Substitutions in a nanobody designed against uroporphyrinogen-III synthase

The target is uroporphyrinogen-III synthase from Paracoccaceae, an enzyme of tetrapyrrole biosynthesis. The site is made largely of loops, with adjoining helices and strands, and mixes arginines, small polar residues and hydrophobic patches.

Target sequence: MPQTSEAPETPAGEATLLLTRPEAQSQEFLALCEALAGRLLPCVVSPVLEIVDLGEVPDLTLFRTVIVTSGNAVRRLGRALAGRAVVTVGERTAALARDQGADARCLGPDVDAFLENIDGVDGPAVHARGAHTRGDLAGRAAAKGLTVEEAVVYDQVARPLSRAAKALLQGKSPVVMPLFSPRSAGLLSATPIGAPLFVIAISQATRVAWTGPGRVTVAETPTAEALCRAVTEAL

Starting nanobody: EVKLVESGGGLVQPGGSLRLSCAASGSDFIMEEMGWYRQTPGKQRDLVADILSNGKTTYGDSVKGRFTISRDNTKNTVYLQMNSLKPEDTAVYYCYGIDDDEDAYWGQGTQVTVSS

Backbone model:
């Protein structure tokens, strides 16, 4: 019999967890939930935000220095970085570049610190970046005498739910759907929902961005641990 | 390796004002969401205010009309203007953020004390 109250009466072990982060992050969150619950959980992963390749990788041999401000750009450029002089924002990004064979060094933990330390960097330089980054690095570098060309090499794009996720949400079994950001909540709000749905928002802003149906709760704090606790309590 | 650093806390008399700031470093991503929670000893953290990259704000009920949150997206910095401060606003104020990859981060906290 279908549940007509705000909460389904089915046992927690019969609900399906719907995760909408990229596969790796979704599997990591699933593992946290399974560890806390002490059992395997039925789960569908359907990313709604995805990192995609954009444009062409520039010919790095035309530049004395490659500037990278995100691990996503390192991943996009890959082995083309081998043997190149690379400067980064953030030490983790420098380490990732070194894993690709680059002669990489971090100039600071953020763009402001990076630009304060840019005086030894040989031009011409190329900044391999994402489509949605803070867009003032090249202009600010030029003010300090370094010519930087910008190359957009990746983007983060919205993706529709998979057929499996859509079928799940139109079915009869309860669905627990944590939401990890206001953007994901907004993207998913127009989804047709027939199933009993439990939404768990990571933050109040995420809750406010959700305009879809179902019972909605907010994690105690915006952390993976608090969200995981709330998910396992709903299962 | 994103790091959030709060500043601007301190001691102030009831009715006074403080301005907190919090800067995110370690990435050129624009934070999707930034804001503050506060915590008094022995209690859970409570939402004070948050602000999205598009400027939309949310406030906790107890601070509405007295606190104003704002941000500078080019610096990934969020500000909290706290006016008409009351003794019950005394707490450690923690900055948090959620980035474009949906990772969440927290600062170390800054003490605000409202006392005569």
């Amino acid at each position: 019999m279908p549940q007509t109250s705000e909460a389904p009466e089915t046992p927690a072990g019969e609900a399906t967890l719907l995760l909408t982060r990229p596969e790796a992050q979704s599997q990591e969150f699933l593992a946290l939930c399974e560890a806390l619950a002490g059992r395997l959980l039925p789960c569908v992963v359907s990313p709604v935000l995805e990192i995609v390749d954009l444009g062409e990788v520039p010919d790095l041999t035309l530049f004395r220095t490659v500037i990278v401000t995100s691990g996503n750009a390192v991943r996009r450029l890959g082995r083309a970085l081998a043997g190149r002089a690379v400067v980064t924002v953030g030490e983790r990004t420098a380490a990732l570049a070194r894993d690709q064979g680059a002669d990489a060094r971090c100039l600071g933990p953020d763009v402001d610190a990076f630009l304060e330390n840019i005086d030894g960097v040989d031009g011409p330089a190329v900044h391999a970046r994402g489509a949605h980054t803070r867009g003032d690095l090249a202009g600010r570098a030029a003010a300090k005498g370094l010519t930087v060309e910008e190359a957009v090499v990746y983007d983060q794009v919205a993706r529709p739910l998979s057929r499996a996720a859509k079928a799940l949400l139109q079915g009869k079994s309860p669905v627990v759907m944590p939401l990890f950001s206001p953007r994901s909540a907004g993207l998913l709000s127009a989804t047709p929902i027939g199933a009993p749905l439990f939404v768990i928002a990571i933050s109040q802003a995420t809750r406010v961005a959700w305009t879809g149906p179902g019972r909605v709760t907010v994690a105690e704090t915006p952390t993976a641990e608090a969200l995981c606790r709330a998910v396992t309590e709903a299962l | 390796e994103v790091k959030l650093v709060e500043s601007g806390g301190g001691l102030v008399q009831p009715g006074g004002s403080l301005r907190l700031s919090c800067a995110a470093s370690g990435s050129d991503f624009i934070m999707e969401e930034m804001g503050w929670y506060r915590q008094t000893p022995g209690k859970q953290r409570d939402l004070v205010a948050d602000i999205l990259s598009n400027g939309k704000t949310t406030y906790g009920d107890s601070v509405k009309g007295r606190f104003t949150i704002s941000r500078d997206n080019t610096k990934n910095t969020v500000y909290l203007q706290m006016n008409s401060l009351k003794p019950e606003d005394t707490a450690v104020y923690y900055c948090y953020g959620i980035d474009d990859d949906e990772d969440a981060y927290w600062g170390q906290g800054t003490q605000v004390t409202v006392s005569s």

Numbering is sequential along each chain and follows no antibody scheme. All structures and binding outcomes here are computed predictions rather than measurements.

1. The first variant carries p.Asp101Phe in CDR3, where the aspartate hydrogen-bonds to target Gln156 and, through its backbone, to target Arg21. The substitution is predicted to stabilize the complex and is carried forward. Phe101 keeps the backbone bond and rests against target Ile51 and Gln156, while binder Glu32 gains contact with target Pro182. Covering this partly nonpolar patch is probably worth more than the lost side-chain bond.

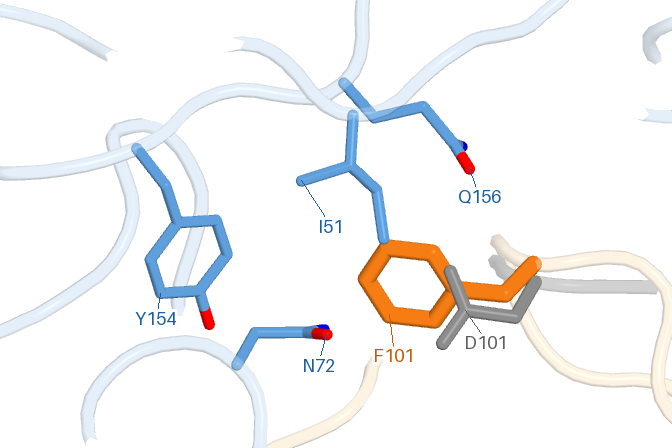
The site of p.Asp101Phe, with the old side chain gray, the new one orange, and target Ile51, Asn72, Tyr154 and Gln156 blue. Only one of the repeated predictions is pictured each time, with dashes for its possible hydrogen bonds; the text counts only contacts that most of the models share.

2. In CDR1, p.Gly26Lys replaces a glycine whose backbone hydrogen-bonds to that of target Pro109. The calculation disfavors it, and Gly26 stays. The lysine only grazes target Val89, Pro109 and Asp110, and the backbone bond disappears, as does the bond from binder Ser27 to target Thr69. A long side chain may push the loop out of place.

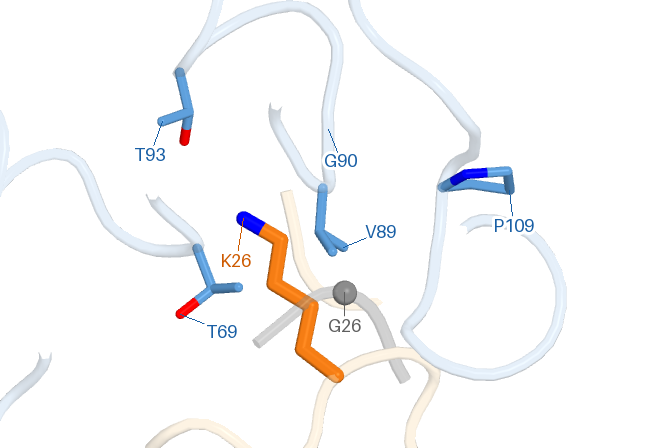
The substitution p.Gly26Lys near target Val89, Gly90 and Pro109, with the old binder laid onto the new pose.

3. The substitution p.Phe29Glu changes a CDR1 residue with no consistent target contact. Predicted stability is about the same, so it is not kept. Glu29 hydrogen-bonds to target Ser70, Asn72 and Tyr154, but binder Ser27 loses its bond to target Thr69. The new bonds may only just repay that loss and the cost of stripping water from a carboxylate.

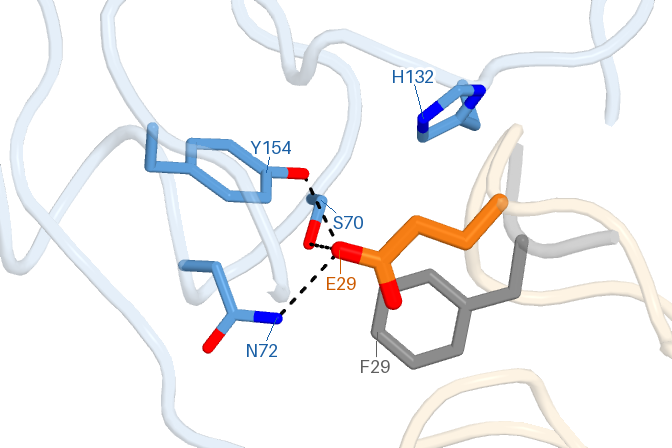
A view of p.Phe29Glu with target Ser70, Asn72, His132 and Tyr154.

4. This variant combines p.Asp28Ser, p.Ile30Gln and p.Glu32Val in CDR1 with p.Glu102Tyr in CDR3. Asp28 contacts target Thr69 and Thr133, Ile30 target His132 and Arg134, and Glu32 target Pro182. Glu102 forms a salt bridge with target Arg21 and hydrogen bonds with target Ser181 and Ser184. The set is predicted to destabilize the complex greatly and is dropped. No reliable binding pose emerges. Losing the well-matched Glu102 carboxylate is a plausible cause, but its effect is not isolated.

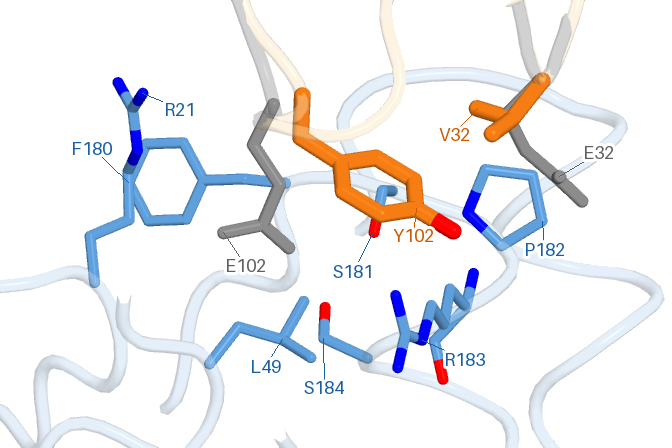
The substitutions p.Glu102Tyr and p.Glu32Val laid onto the earlier design's pose, near target Arg21, Ser181, Pro182 and Ser184.

5. Here p.Phe29Asp and p.Glu33Val in CDR1 join p.Leu52Thr in CDR2 and p.Asp100Asn in CDR3. Phe29 has no steady partner, Glu33 bonds to target Ser203 and touches Ala205, Leu52 lies against target Pro182 and Ala205, and the Asp100 backbone bonds to target Gln156. The variant is favored by the calculation and becomes the best design so far. Asp29 bonds to target Ser70 and Tyr154, Val33 covers target Pro182 and Ala205, Thr52 hardly reaches them, and Asn100 keeps the backbone bond. Binder Ile30 gains a backbone bond to target His132, although some contacts with target Thr69 and Thr221 go. Valine plausibly suits its nonpolar neighbors, but no substitution can take sole credit.

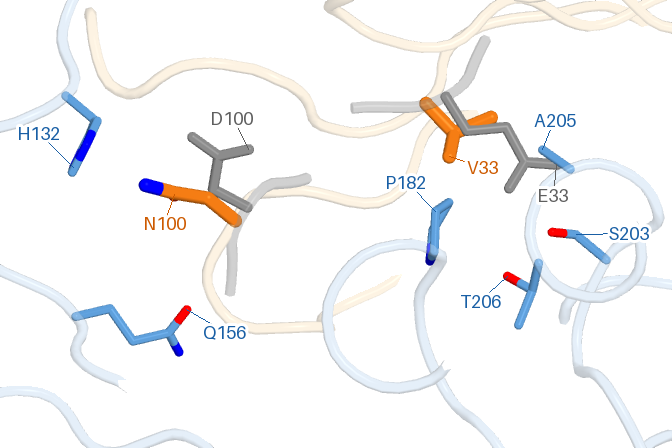
The substitutions p.Glu33Val and p.Asp100Asn with target Gln156, Pro182, Ser203 and Ala205.

6. The CDR1 substitutions p.Ser27Tyr, p.Asp29Trp and p.Ile30Thr come with p.Glu102Ile in CDR3. Ser27 only brushes the target, Asp29 bonds to target Ser70 and Tyr154, Ile30 meets target His132 and Arg134, and Glu102 engages target Arg21, Ser181 and Ser184. The calculation strongly disfavors the combination, which is discarded. The binder cannot be placed with confidence. As in variant 4, both Ile30 and Glu102 are replaced, suggesting that one or both matter greatly.

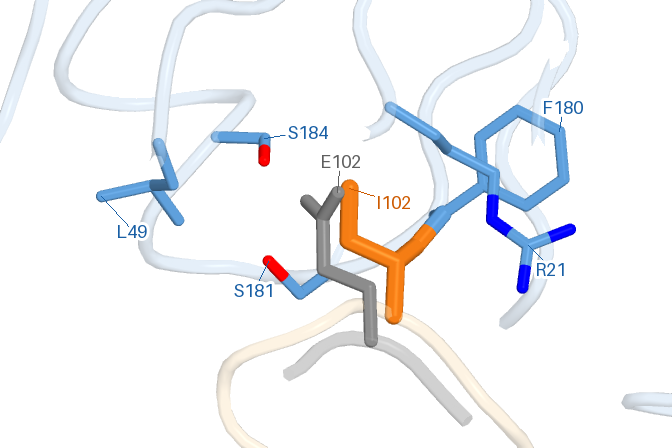
The site of p.Glu102Ile among target Arg21, Leu49, Phe180, Ser181 and Ser184.

7. With p.Ser27Leu, the change falls on a CDR1 serine that skims target Thr69, Ser70, Val89 and Pro109. It is predicted to destabilize the complex, so serine remains. Leu27 only grazes target Arg134. Binder Asp28 loses its backbone bond to target Thr69, and binder Asp29 its bond to target Ser70, despite new contacts elsewhere. A small residue here probably lets its neighbors settle against the target.

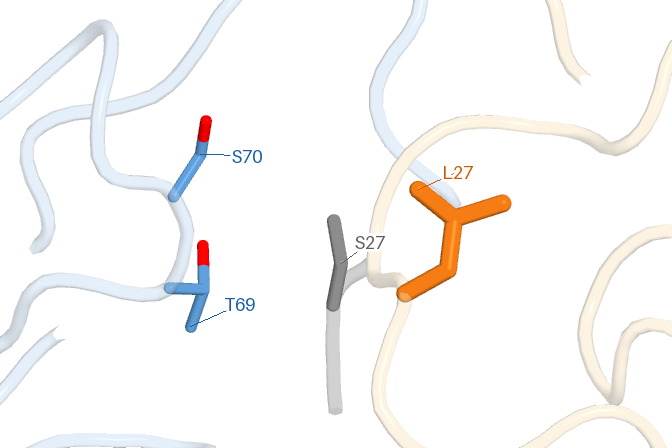
A view of p.Ser27Leu beside target Thr69 and Ser70.

8. In CDR3, p.Asp103Ser replaces an aspartate that forms a salt bridge with target Arg21. This is disfavored by the calculation and set aside. Ser103 makes only glancing contact with target Arg21 and Gln25. Binder Glu102 also loses its salt bridge, and the backbone bond of binder Phe101 shifts from Arg21 to Gln25. Asp103 therefore seems to hold the arginine where the rest of the loop can use it.

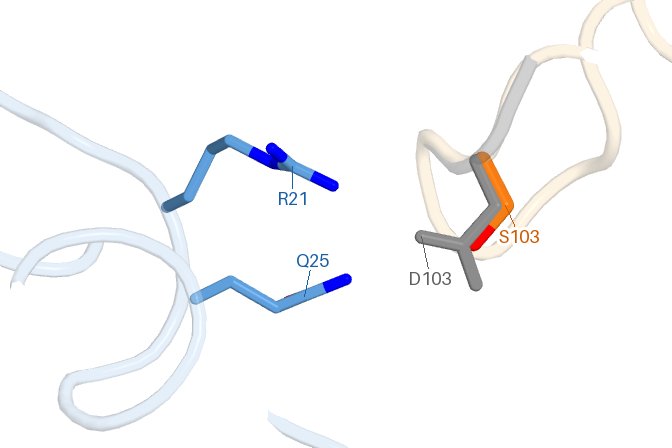
The substitution p.Asp103Ser with target Arg21 and Gln25.

9. The substitution p.Asp28Leu alters a CDR1 residue that hydrogen-bonds to target Thr69, touches Thr133, and pairs with the backbones of Thr69 and Arg134. The calculation is essentially indifferent, and Asp28 stays. Leu28 retains the backbone bonds and nestles against target Thr69, Val89 and Val111. Nonpolar contact apparently compensates for the lost side-chain bond.

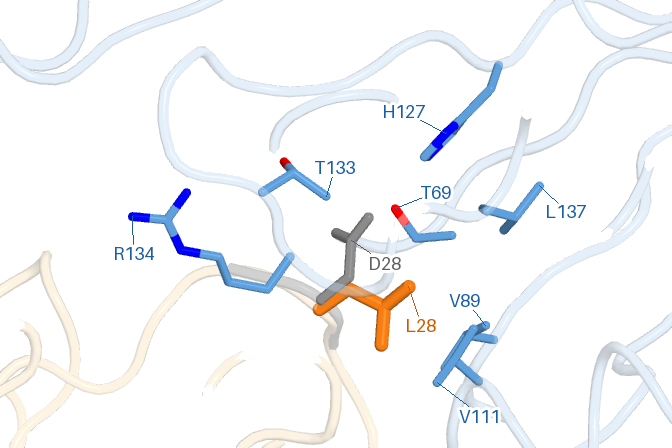
The site of p.Asp28Leu with target Thr69, Val89, Val111, Thr133 and Arg134.

10. In CDR2, p.Thr58Val changes a threonine resting on target Gln204. Predicted stability hardly moves, and the substitution is not adopted. The similarly shaped valine makes the same contact, and binder Asp50 now touches target Ala205. The threonine hydroxyl seems to contribute little.

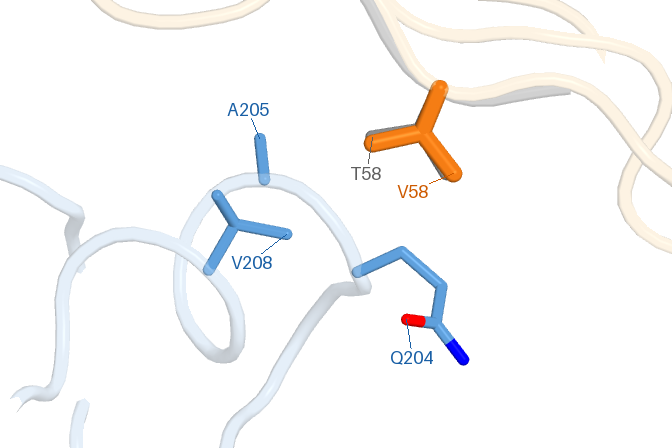
A view of p.Thr58Val near target Gln204, Ala205 and Val208.

11. Also in CDR2, p.Thr52Asn replaces a residue at the fringe of target Pro182 and Ala205. The result is neutral in the calculation, leaving Thr52 in place. Asn52 has no lasting target contact, while binder Asp50 and Tyr96 reach target Ala205 and Ser203, respectively. Exchanging small polar residues at this margin probably matters little.

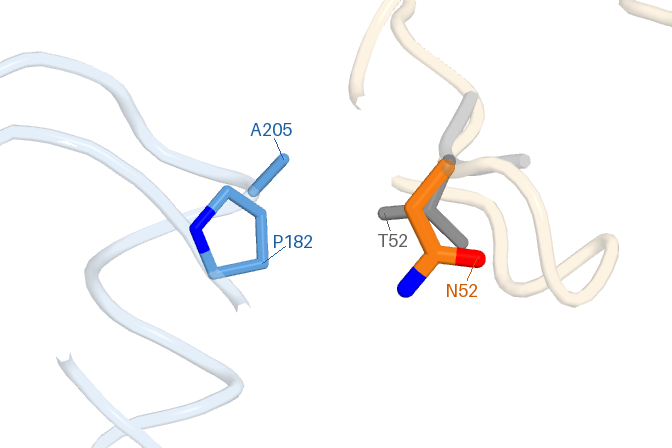
The substitution p.Thr52Asn beside target Pro182 and Ala205.

12. This variant joins p.Gly26Ser, p.Asp28Tyr and p.Val33Asp in CDR1 to p.Thr58Trp in CDR2. Gly26 bonds to target Pro109, Asp28 to target Thr69 and Arg134, Val33 covers target Pro182 and Ala205, and Thr58 meets target Gln204. A large destabilization is predicted, and nothing is kept. Most contacts survive: Tyr28 loses its bonds to Thr69 but reaches target Asp136 and Leu137, and Asp33 adds a bond to target Ser203. The contacts do not readily explain so large a drop, though crowding at 28 or charge against a nonpolar patch at 33 could contribute.

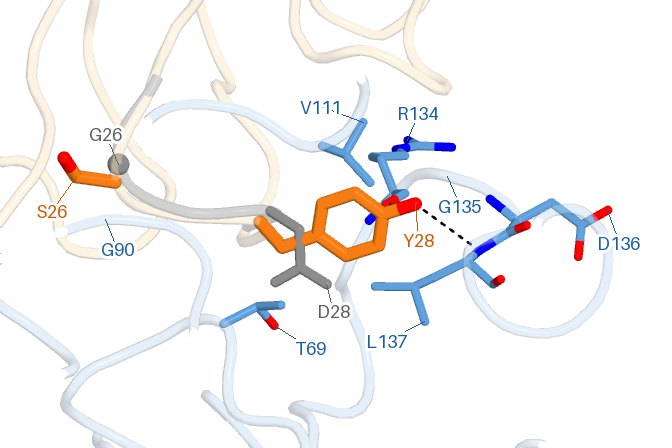
The substitutions p.Asp28Tyr and p.Gly26Ser with target Thr69, Gly90, Val111, Arg134 and Leu137.

13. Substitutions p.Asp29Thr, p.Ile30Ala, p.Thr58His and p.Phe101Tyr span all three CDRs. Asp29 bonds to target Ser70 and Tyr154, Ile30 contacts target His132 and Arg134, Thr58 target Gln204, and Phe101 target Ile51, Asn72 and Gln156. The calculation disfavors the variant, and it is dropped. His58 extends to target Ala205 and Val208, and Tyr101 bonds to target Asn72, but Thr29 and Ala30 largely disengage. The CDR1 losses may outweigh those gains.

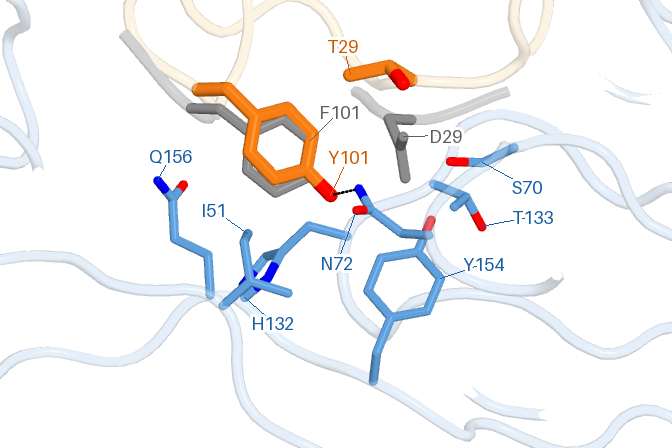
A view of p.Phe101Tyr and p.Asp29Thr with target Ile51, Ser70, Asn72, Tyr154 and Gln156.

14. Here p.Asp29Tyr and p.Glu32Tyr in CDR1 accompany p.Phe101Glu and p.Ala104Phe in CDR3. Asp29 and Phe101 have the partners just described, Glu32 touches target Pro182, and Ala104 scarcely reaches target Pro222. Together they are predicted to destabilize the complex and are not retained. Each new ring finds target surface: Tyr29 around His132, Tyr32 at Ser181 and Arg183, and Phe104 around Phe180 and Ile202. However, Glu101 is left with only a bond to target Asn72, and CDR1 loses backbone bonds to target Thr69 and His132. Added bulk apparently cannot make up for those interactions.

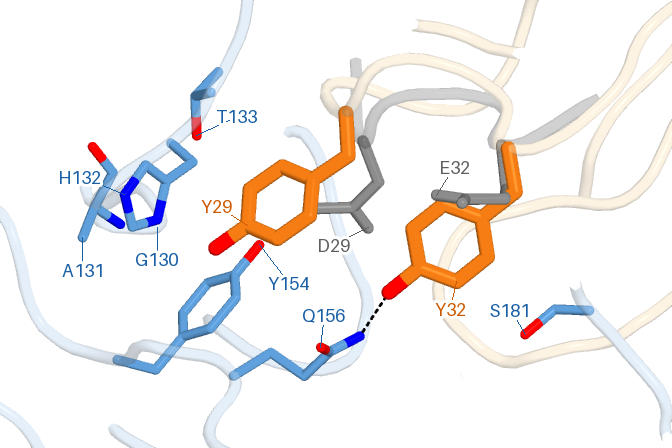
The substitutions p.Asp29Tyr and p.Glu32Tyr with target His132, Tyr154, Gln156 and Ser181.

15. The substitution p.Gly26Tyr revisits the CDR1 glycine that bonds to the backbone of target Pro109. It is disfavored by the calculation, so glycine stays. Tyr26 keeps that bond and leans on the proline, while binder Asp29 loses its packing against target Tyr154. These small changes explain little, but the similar result with lysine suggests the loop benefits from glycine's small size or flexibility.

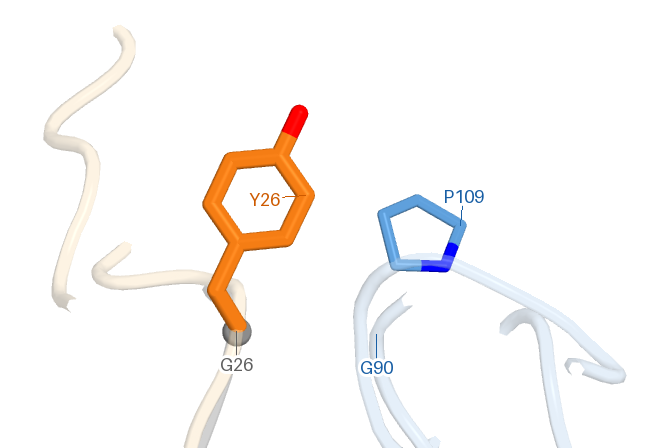
The site of p.Gly26Tyr beside target Gly90 and Pro109.

The best design overall is variant 5, carrying p.Phe29Asp, p.Glu33Val, p.Leu52Thr, p.Asp100Asn and the earlier p.Asp101Phe. Its complex is predicted to be far more stable than the starting one, with a confidently modelled interface.

Final sequence: EVKLVESGGGLVQPGGSLRLSCAASGSDDIMEVMGWYRQTPGKQRDLVADITSNGKTTYGDSVKGRFTISRDNTKNTVYLQMNSLKPEDTAVYYCYGIDNFEDAYWGQGTQVTVSS

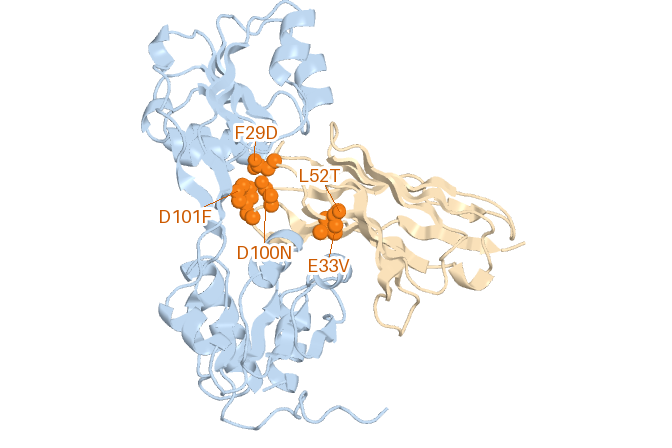
The final complex, with the target pale blue, the binder pale orange and side chains that differ from the start as orange spheres.

Against this target, the predictions favor a CDR3 with an aromatic residue at 101 against target Ile51, followed by acids at 102 and 103 around target Arg21. Single substitutions support Phe101 and Asp103, whereas the case for Glu102 rests on its contacts and on combined changes.

In CDR1, they favor glycine at 26 and a small residue at 27, with backbone bonds to target Thr69, Pro109, His132 and Arg134 intact. Binder Asp29 for hydrogen bonding and nonpolar Ile30 and Val33 belong to the preferred combination, though their individual worth is untested. Position 28 accepts aspartate or leucine, and 52 and 58 tolerate conservative changes. The predictions argue against bulk at 26 or 27, removing the acids at 102 or 103, and adding side-chain contacts at the expense of existing backbone bonds.